# Side-chain substitutions in an antibody Fv modelled against ferrous iron transport protein A

The starting design is an antibody Fv that sits with both variable domains against ferrous iron transport protein A from Oscillospiraceae. Every structure and every verdict on binding here comes from computation, and none has been measured.

Target sequence, possibly a single domain of the protein: MSLISLNTLAVGEKAYVSKLGFGAKDRRRMQDIGLIDGTRVECLGKAISGDPAAYLIRGAVIALRSEDAAKIAVSKI

Starting design: VH: QVQLQESGGGLVQPRGSLKLSCAASGFTFSDYFMNWVRQAPGKGLEWVARIRDKDDDYATYYADSVRDRFTISRDDSQSMLYLQMNNLKTEDTGIYYCVRQIRKGFFDYWGQGTTLTVSS VL: DIQLTQSPSSLAVSAGEKVTMNCKSSQNLNVSGVDVNALAWYRQKPGQSPKLLIYWASTRASGVPDRFTGSGSGTDFTLTISSVQAEDLAVYYCKQWLSGTTFGGGTKLEIK

Backbone model:
């Protein structure tokens, strides 16, 4: 539907990972936790401040800071 | 080898109906979003419709120009994509392409197309 | 709706020459924070269906010769063919997928 950054995904919304905007080292770290192209992610909740947010990624609940989530392009479902 | 083969095009009168088919092979059809894209004679490309996969409950999307007249559907067990077209208009004339979409949002494979002519 | 305007509408060059064609978007195609652009280029040879050349504005699809280069960001994008071959006779389309799906009107390339 629309390409957005992951940090703008609302609670309960789902998306597919489209592109990581990290340098090589950080990109590998994100890929190691399951953020690879085509992976389905769901926003499970956000802290009161909106940061960090919890995401369901390949069956694991991963907390990501807004600044990291902002570097992940996703195709919103 | 990925293959997409459209069929079912032809000559139809205005306000008529026609159903296009696309047979897919060489890939796991159920894993992909599928689209129809059309091209009027001597004109550019126009996206028509999209259908998502089972994980997204086969959600469908339509261009405004065809909404409520066209219905996209798929049969994953037969690896088939369909476009039911009703209340056809002369503006619907063109080549209709079956198009595979990867989940990242771009079109990576196109069929050869099937021609629809809407004329009295 | 995001509109894509391609220029020129057509051009003719001799084999071996460099060709540049443009795609301008009515809206910024950059995904904020990620610094990627949702813009692709397709080639349609006479009598054939379109084929993907470039995606993410500058990434060459598999099997596409390196004489094809995509560049640009935001609203202005360019496809460059560094040394045109006879087989490059085609219409070239840009496409966006930031919001919905929209194609440009095409640039027709002829070889003298």

Binder residues carry the prefix H: for the heavy chain or L: for the light chain, and target residues have no prefix. Numbering is sequential along each chain and follows no antibody scheme.

The light chain covers the target's N-terminal strand. L:V31, L:W56, L:W97 and L:L98 surround L3, and L:L98 also forms a backbone-to-backbone hydrogen bond with it. L:V36 and L:W56 lie against K19, while L:V34 rests on K71, I72 and A73. From the heavy chain, H:F33, H:D56 and H:R103 gather around Y16, and H:R52 reaches the C-terminal K76 and I77. Salt bridges join H:D56 to R40 and H:K104 to D37.

## 1. H:D53→T

With H:D53→T, the candidate is predicted to bind better than the starting design, and it becomes the running best. This CDR-H2 position only grazes Y16, whether it holds aspartate or threonine, so the contacts do not explain the gain. One possibility is that a neutral, β-branched residue suits a loop that also carries aspartates at H:55, H:56 and H:57.

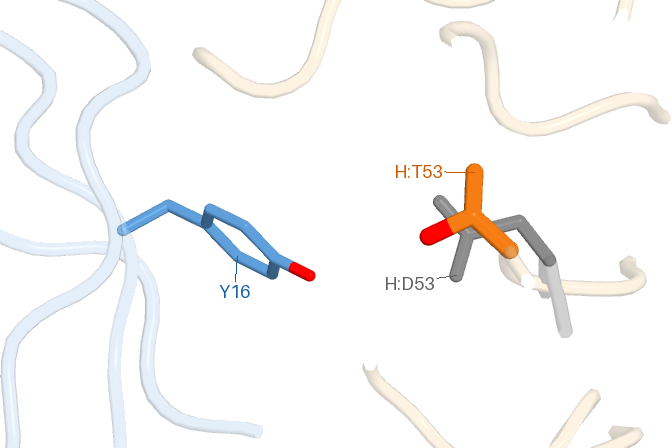
H:D53→T beside target Y16, with the old side chain in gray, the new one in orange and the target in blue. Only one of the repeated predictions is pictured each time, with dashes for its possible hydrogen bonds; the text counts only contacts that most of the models share.

## 2. H:K104→S

Predicted affinity rises with H:K104→S, which is carried forward. In the running best, this CDR-H3 lysine packs against S18 and D37, forms a salt bridge with D37, and hydrogen-bonds to S18 through its backbone. Serine keeps both interactions with S18 and gives up D37 entirely.

The salt bridge is evidently dispensable in the model. A surface ion pair often barely repays the cost of desolvating and ordering a long side chain, which may be why the small polar residue does better.

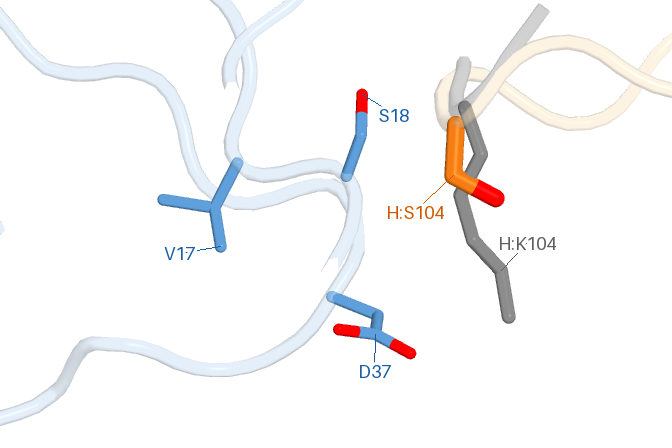
H:K104→S with target V17, S18 and D37.

## 3. H:R52→A

The substitution H:R52→A is expected to enhance affinity, and it joins the running best. The CDR-H2 arginine packs against I77, whereas alanine makes no lasting contact with the target. The new interactions appear elsewhere: H:F33 meets M1, H:D55 lies against R40, and the backbone of H:S104 hydrogen-bonds to S75.

The benefit therefore seems indirect. Removing a bulky, charged side chain may let the neighbouring loops settle closer to the target's two termini.

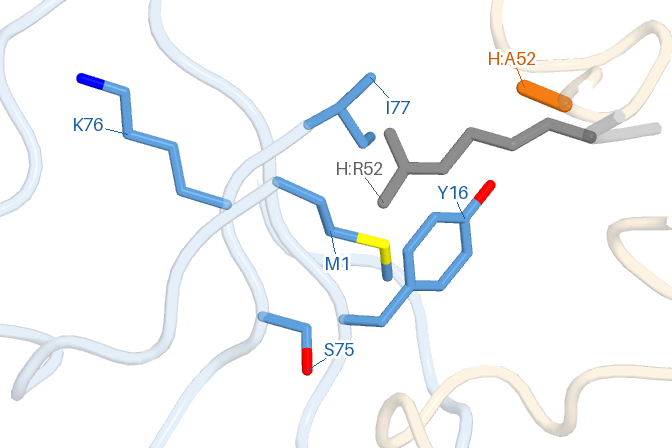
H:R52→A with target M1, Y16, S75, K76 and I77.

## 4. H:Q101→D

H:Q101→D leaves predicted affinity about the same and is not retained. The CDR-H3 glutamine brushes M1, and the shorter aspartate has no steady contact at all. In the light chain, L:V34 gains packing against S5 while L:L98 loses its packing against L3. These shifts may offset each other, and the added negative charge finds no partner on the target.

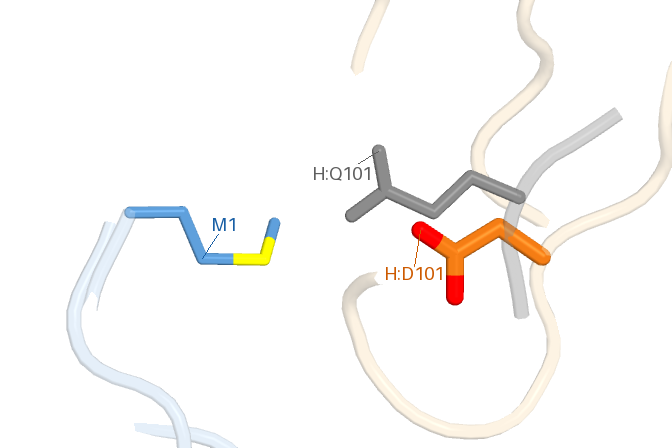
H:Q101→D near target M1.

## 5. H:R50→F

The modelled interface improves with H:R50→F, making this candidate the running best. Arginine at this CDR-H2 position makes only marginal contact with M1, but phenylalanine packs against both M1 and I77. H:D55 loses its packing against R40.

The target's first and last residues lie close together and both have nonpolar side chains. An aromatic ring plausibly covers that patch better than a guanidinium group, which is costly to remove from water.

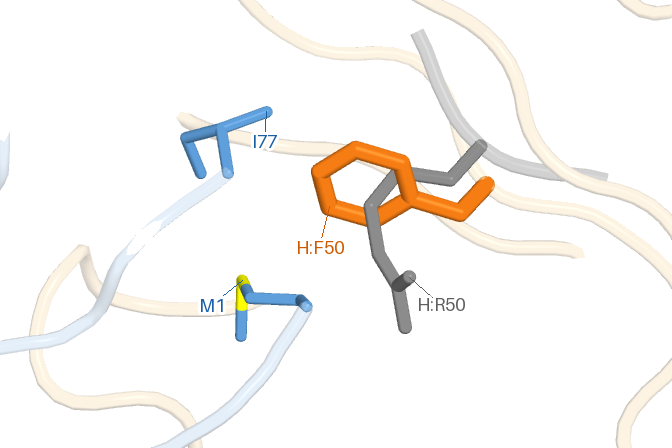
H:R50→F with target M1 and I77.

## 6. L:S99→E

For L:S99→E, the score is essentially level with that of the running best, so serine stays. Both residues sit in CDR-L3 at the fringe of M1 and S2. Glutamate adds length and charge without forming a new interaction, as might be expected of a side chain left largely in solvent.

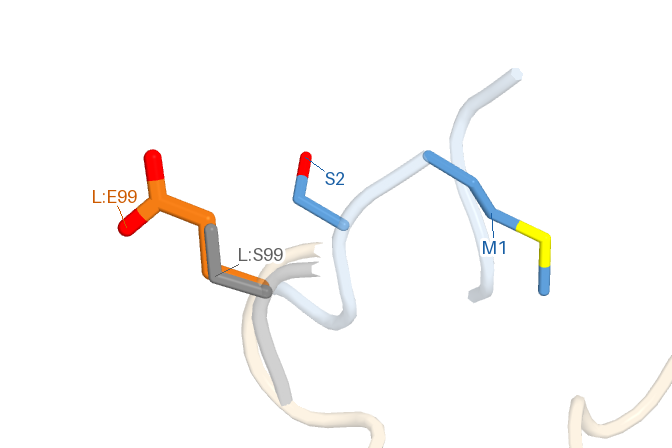
L:S99→E near target M1 and S2.

## 7. L:V34→L

The L:V34→L candidate is predicted to bind about as well as the running best and is set aside. Valine in CDR-L1 lies across K71, I72 and A73, where a target helix gives way to a strand. Leucine keeps K71 and A73 but loses I72, and the salt bridge between H:D56 and R40 also disappears. The larger side chain thus covers no additional target residue.

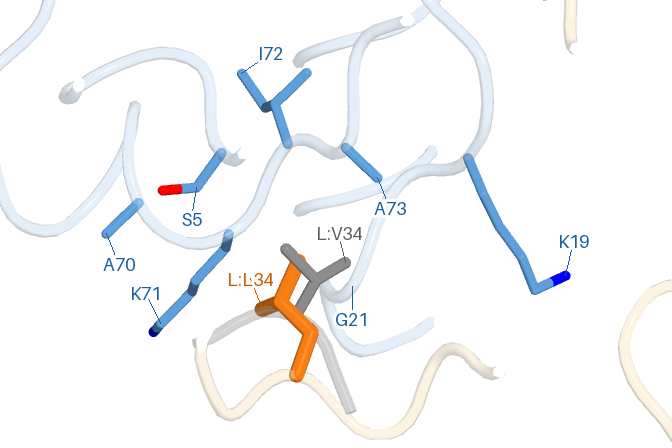
L:V34→L with target K71, I72, A73 and nearby residues.

## 8. L:L98→M

Predicted affinity holds steady with L:L98→M, and leucine is kept. Methionine reproduces both roles of this CDR-L3 residue, packing against L3 and pairing with its backbone, although L:V31 loses contact with I4. A main-chain hydrogen bond needs no particular side chain, and the two residues offer similar nonpolar bulk, which probably accounts for the tie.

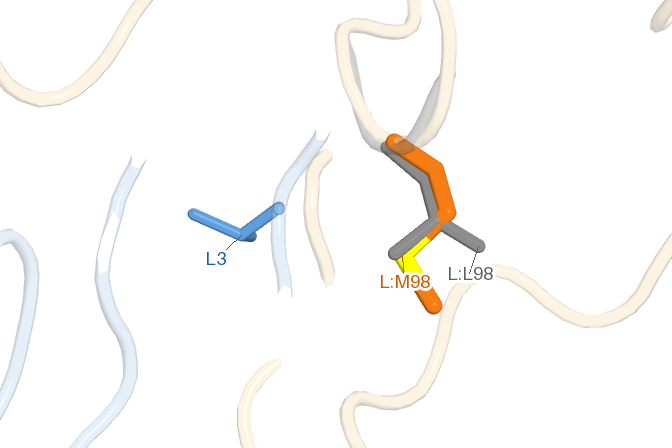
L:L98→M with target L3.

## 9. L:A38→V

L:A38→V makes no appreciable difference to the score and is not adopted. The CDR-L1 alanine scarcely reaches L3, while valine packs against it. Because several light-chain side chains already enclose L3, there may be little surface left to bury. An added contact does not necessarily bring a predicted gain.

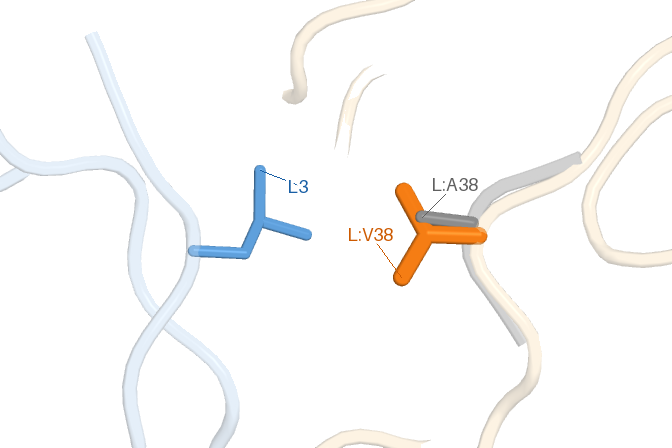
L:A38→V with target L3.

## 10. L:S32→G

With L:S32→G, the modelled interface neither improves nor deteriorates, and the running best stands. Serine in CDR-L1 lightly touches S5 and A70, and glycine has no persistent target contact. Those glancing interactions appear to contribute little, and any extra backbone freedom brings no visible advantage.

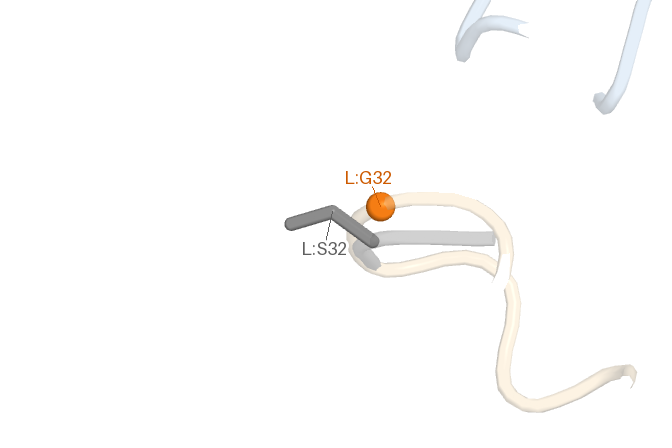
L:S32→G, with no target residue close enough to be drawn.

## 11. L:W97→Y

The substitution L:W97→Y is expected to leave affinity roughly unchanged, so tryptophan remains. Either ring packs against L3 from CDR-L3, suggesting that the smaller aromatic face is sufficient. The tyrosine candidate also lacks the hydrogen bond from H:R103 to the backbone of G38, with no evident net cost.

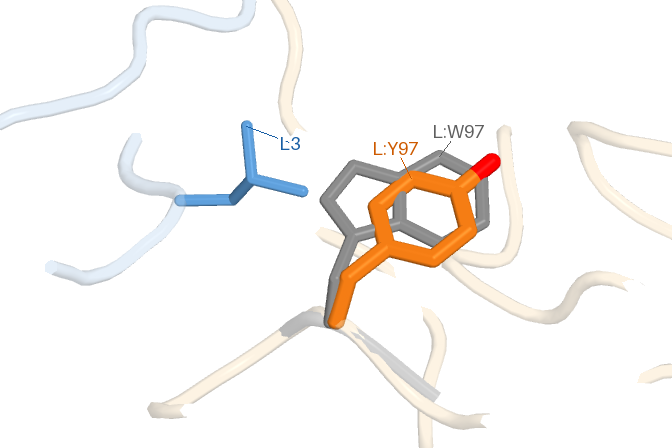
L:W97→Y with target L3.

## 12. L:S99→L

By the score, L:S99→L is on a par with the running best, and it is not carried forward. Like serine, leucine only skims M1 and S2. Small polar, acidic and hydrophobic residues have now all performed alike here, which suggests that this side chain contributes little to recognition.

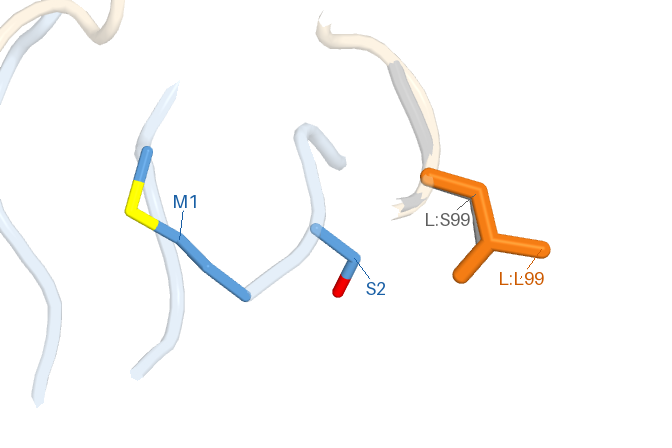
L:S99→L near target M1 and S2.

## 13. H:F33→L

H:F33→L yields about the same predicted affinity, and phenylalanine is retained. The CDR-H1 ring touches M1, Y16 and I77, whereas leucine keeps only I77. H:D55 and H:D56 lose their hydrogen bond and salt bridge to R40, H:R103 loses its hydrogen bond to G38, and H:D56 forms a salt bridge with K14.

The contacts alone do not explain why so much rearrangement costs so little. The new ion pair may partly compensate for the losses.

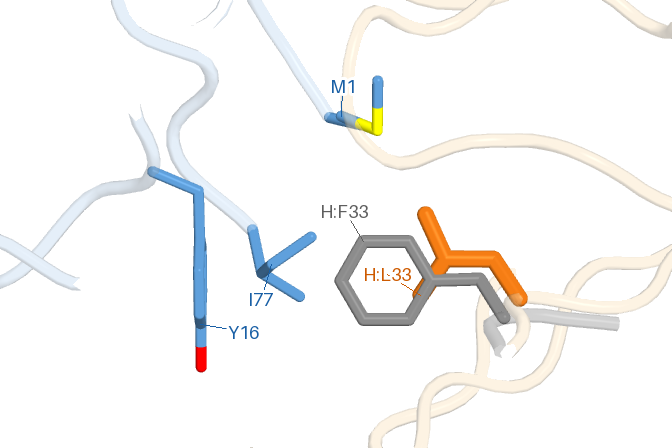
H:F33→L with target M1, Y16 and I77.

## 14. H:D55→F

The H:D55→F candidate is neither superior nor inferior by the score, and aspartate stays. This CDR-H2 residue hydrogen-bonds to R40 through its backbone, so phenylalanine preserves the bond and adds packing against the arginine. Aromatic rings can pair well with arginine, but any such benefit may be cancelled by removing a negative charge from its vicinity.

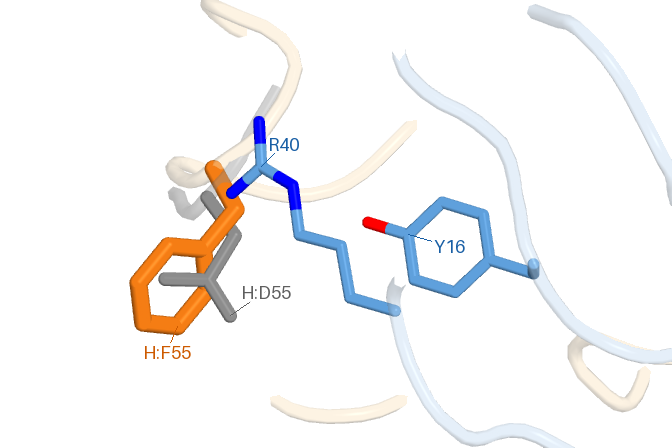
H:D55→F with target Y16 and R40.

## 15. H:A59→G

Binding is predicted to be much the same with H:A59→G, which is not kept. The CDR-H2 alanine makes slight contact with I77, and glycine loses it. The salt bridge between H:D56 and R40 is also absent. That bridge has now vanished in several candidates without a clear penalty, so it is unlikely to be essential in the model.

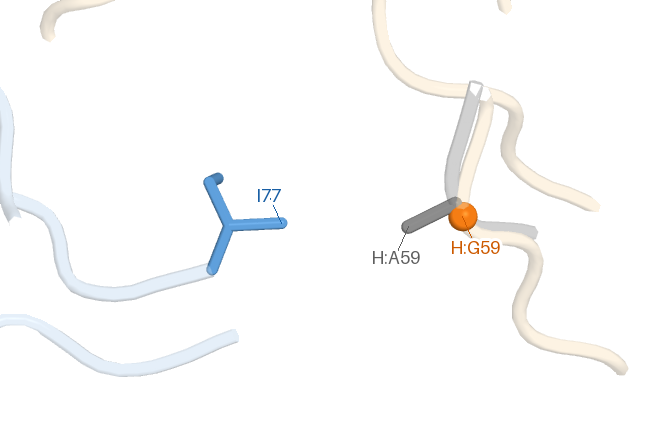
H:A59→G near target I77.

## 16. L:V36→L

Predicted affinity falls with L:V36→L, so the running best keeps valine. Both residues pack against K19 from CDR-L1, and the leucine candidate even gains a backbone hydrogen bond from L:S32 to S5. No lost contact accounts for the decline. The longer side chain may fit less comfortably beside K19, or the loop may favor a β-branched residue here.

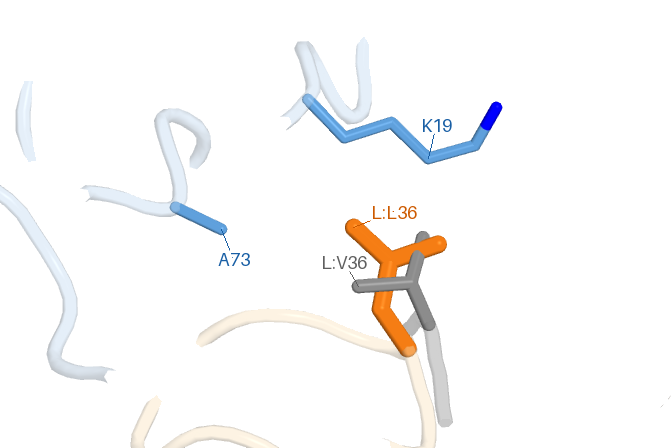
L:V36→L with target K19 and A73.

## The resulting design and what the target favors

The best design overall is candidate 5, which combines H:D53→T + H:K104→S + H:R52→A + H:R50→F. It is far superior to the starting design by the score, and its interface is predicted with confidence.

Final design: VH: QVQLQESGGGLVQPRGSLKLSCAASGFTFSDYFMNWVRQAPGKGLEWVAFIATKDDDYATYYADSVRDRFTISRDDSQSMLYLQMNNLKTEDTGIYYCVRQIRSGFFDYWGQGTTLTVSS VL: DIQLTQSPSSLAVSAGEKVTMNCKSSQNLNVSGVDVNALAWYRQKPGQSPKLLIYWASTRASGVPDRFTGSGSGTDFTLTISSVQAEDLAVYYCKQWLSGTTFGGGTKLEIK

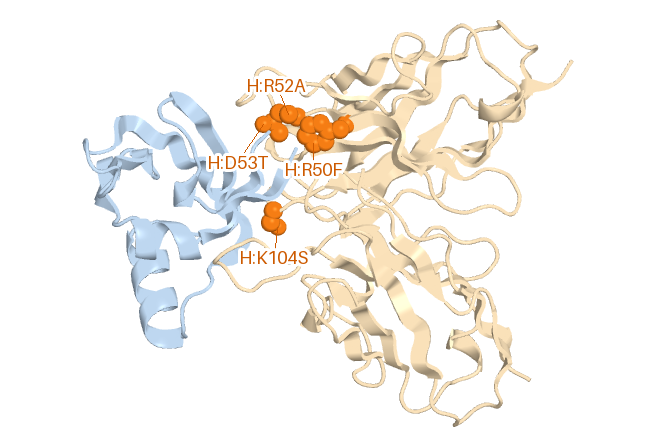
The whole final complex, with the target in pale blue, the binder in pale orange and the side chains that differ from the start as orange spheres.

On the light-chain side, the predictions favor a nonpolar enclosure for L3, built from L:V31, L:W56, L:W97 and L:L98. Tyrosine serves about as well at L:97, as does methionine at L:98. Main-chain hydrogen bonds from L:L98 to L3 and from L:G100 to M1 hold the target's N-terminus alongside CDR-L3. Compact valines suit L:36, against K19, and L:34, against K71 to A73.

On the heavy-chain side, the predictions favor hydrophobic cover for M1 and I77, with phenylalanine at H:50, phenylalanine or leucine at H:33, and a small residue at H:52. H:Q101 also packs against M1, and framework H:Y61 packs against I77 and hydrogen-bonds to its backbone. Y16 is held by H:F33, H:D56 and H:R103, the last of which also hydrogen-bonds to G38 and S75, while H:D55 and H:D56 engage R40. Serine is preferred to lysine at H:104, beside S18, and threonine to aspartate at H:53.

The features to avoid, according to these models, are arginine at H:50 or H:52 near the target's termini, a lysine kept at H:104 merely for its salt bridge, and leucine at L:36. The changes tried at peripheral positions such as L:32, L:99 and H:59 offer little. Every retained substitution replaces a charged heavy-chain residue with a neutral one, which suggests that this surface rewards well-fitted nonpolar packing and backbone hydrogen bonds more than additional charge.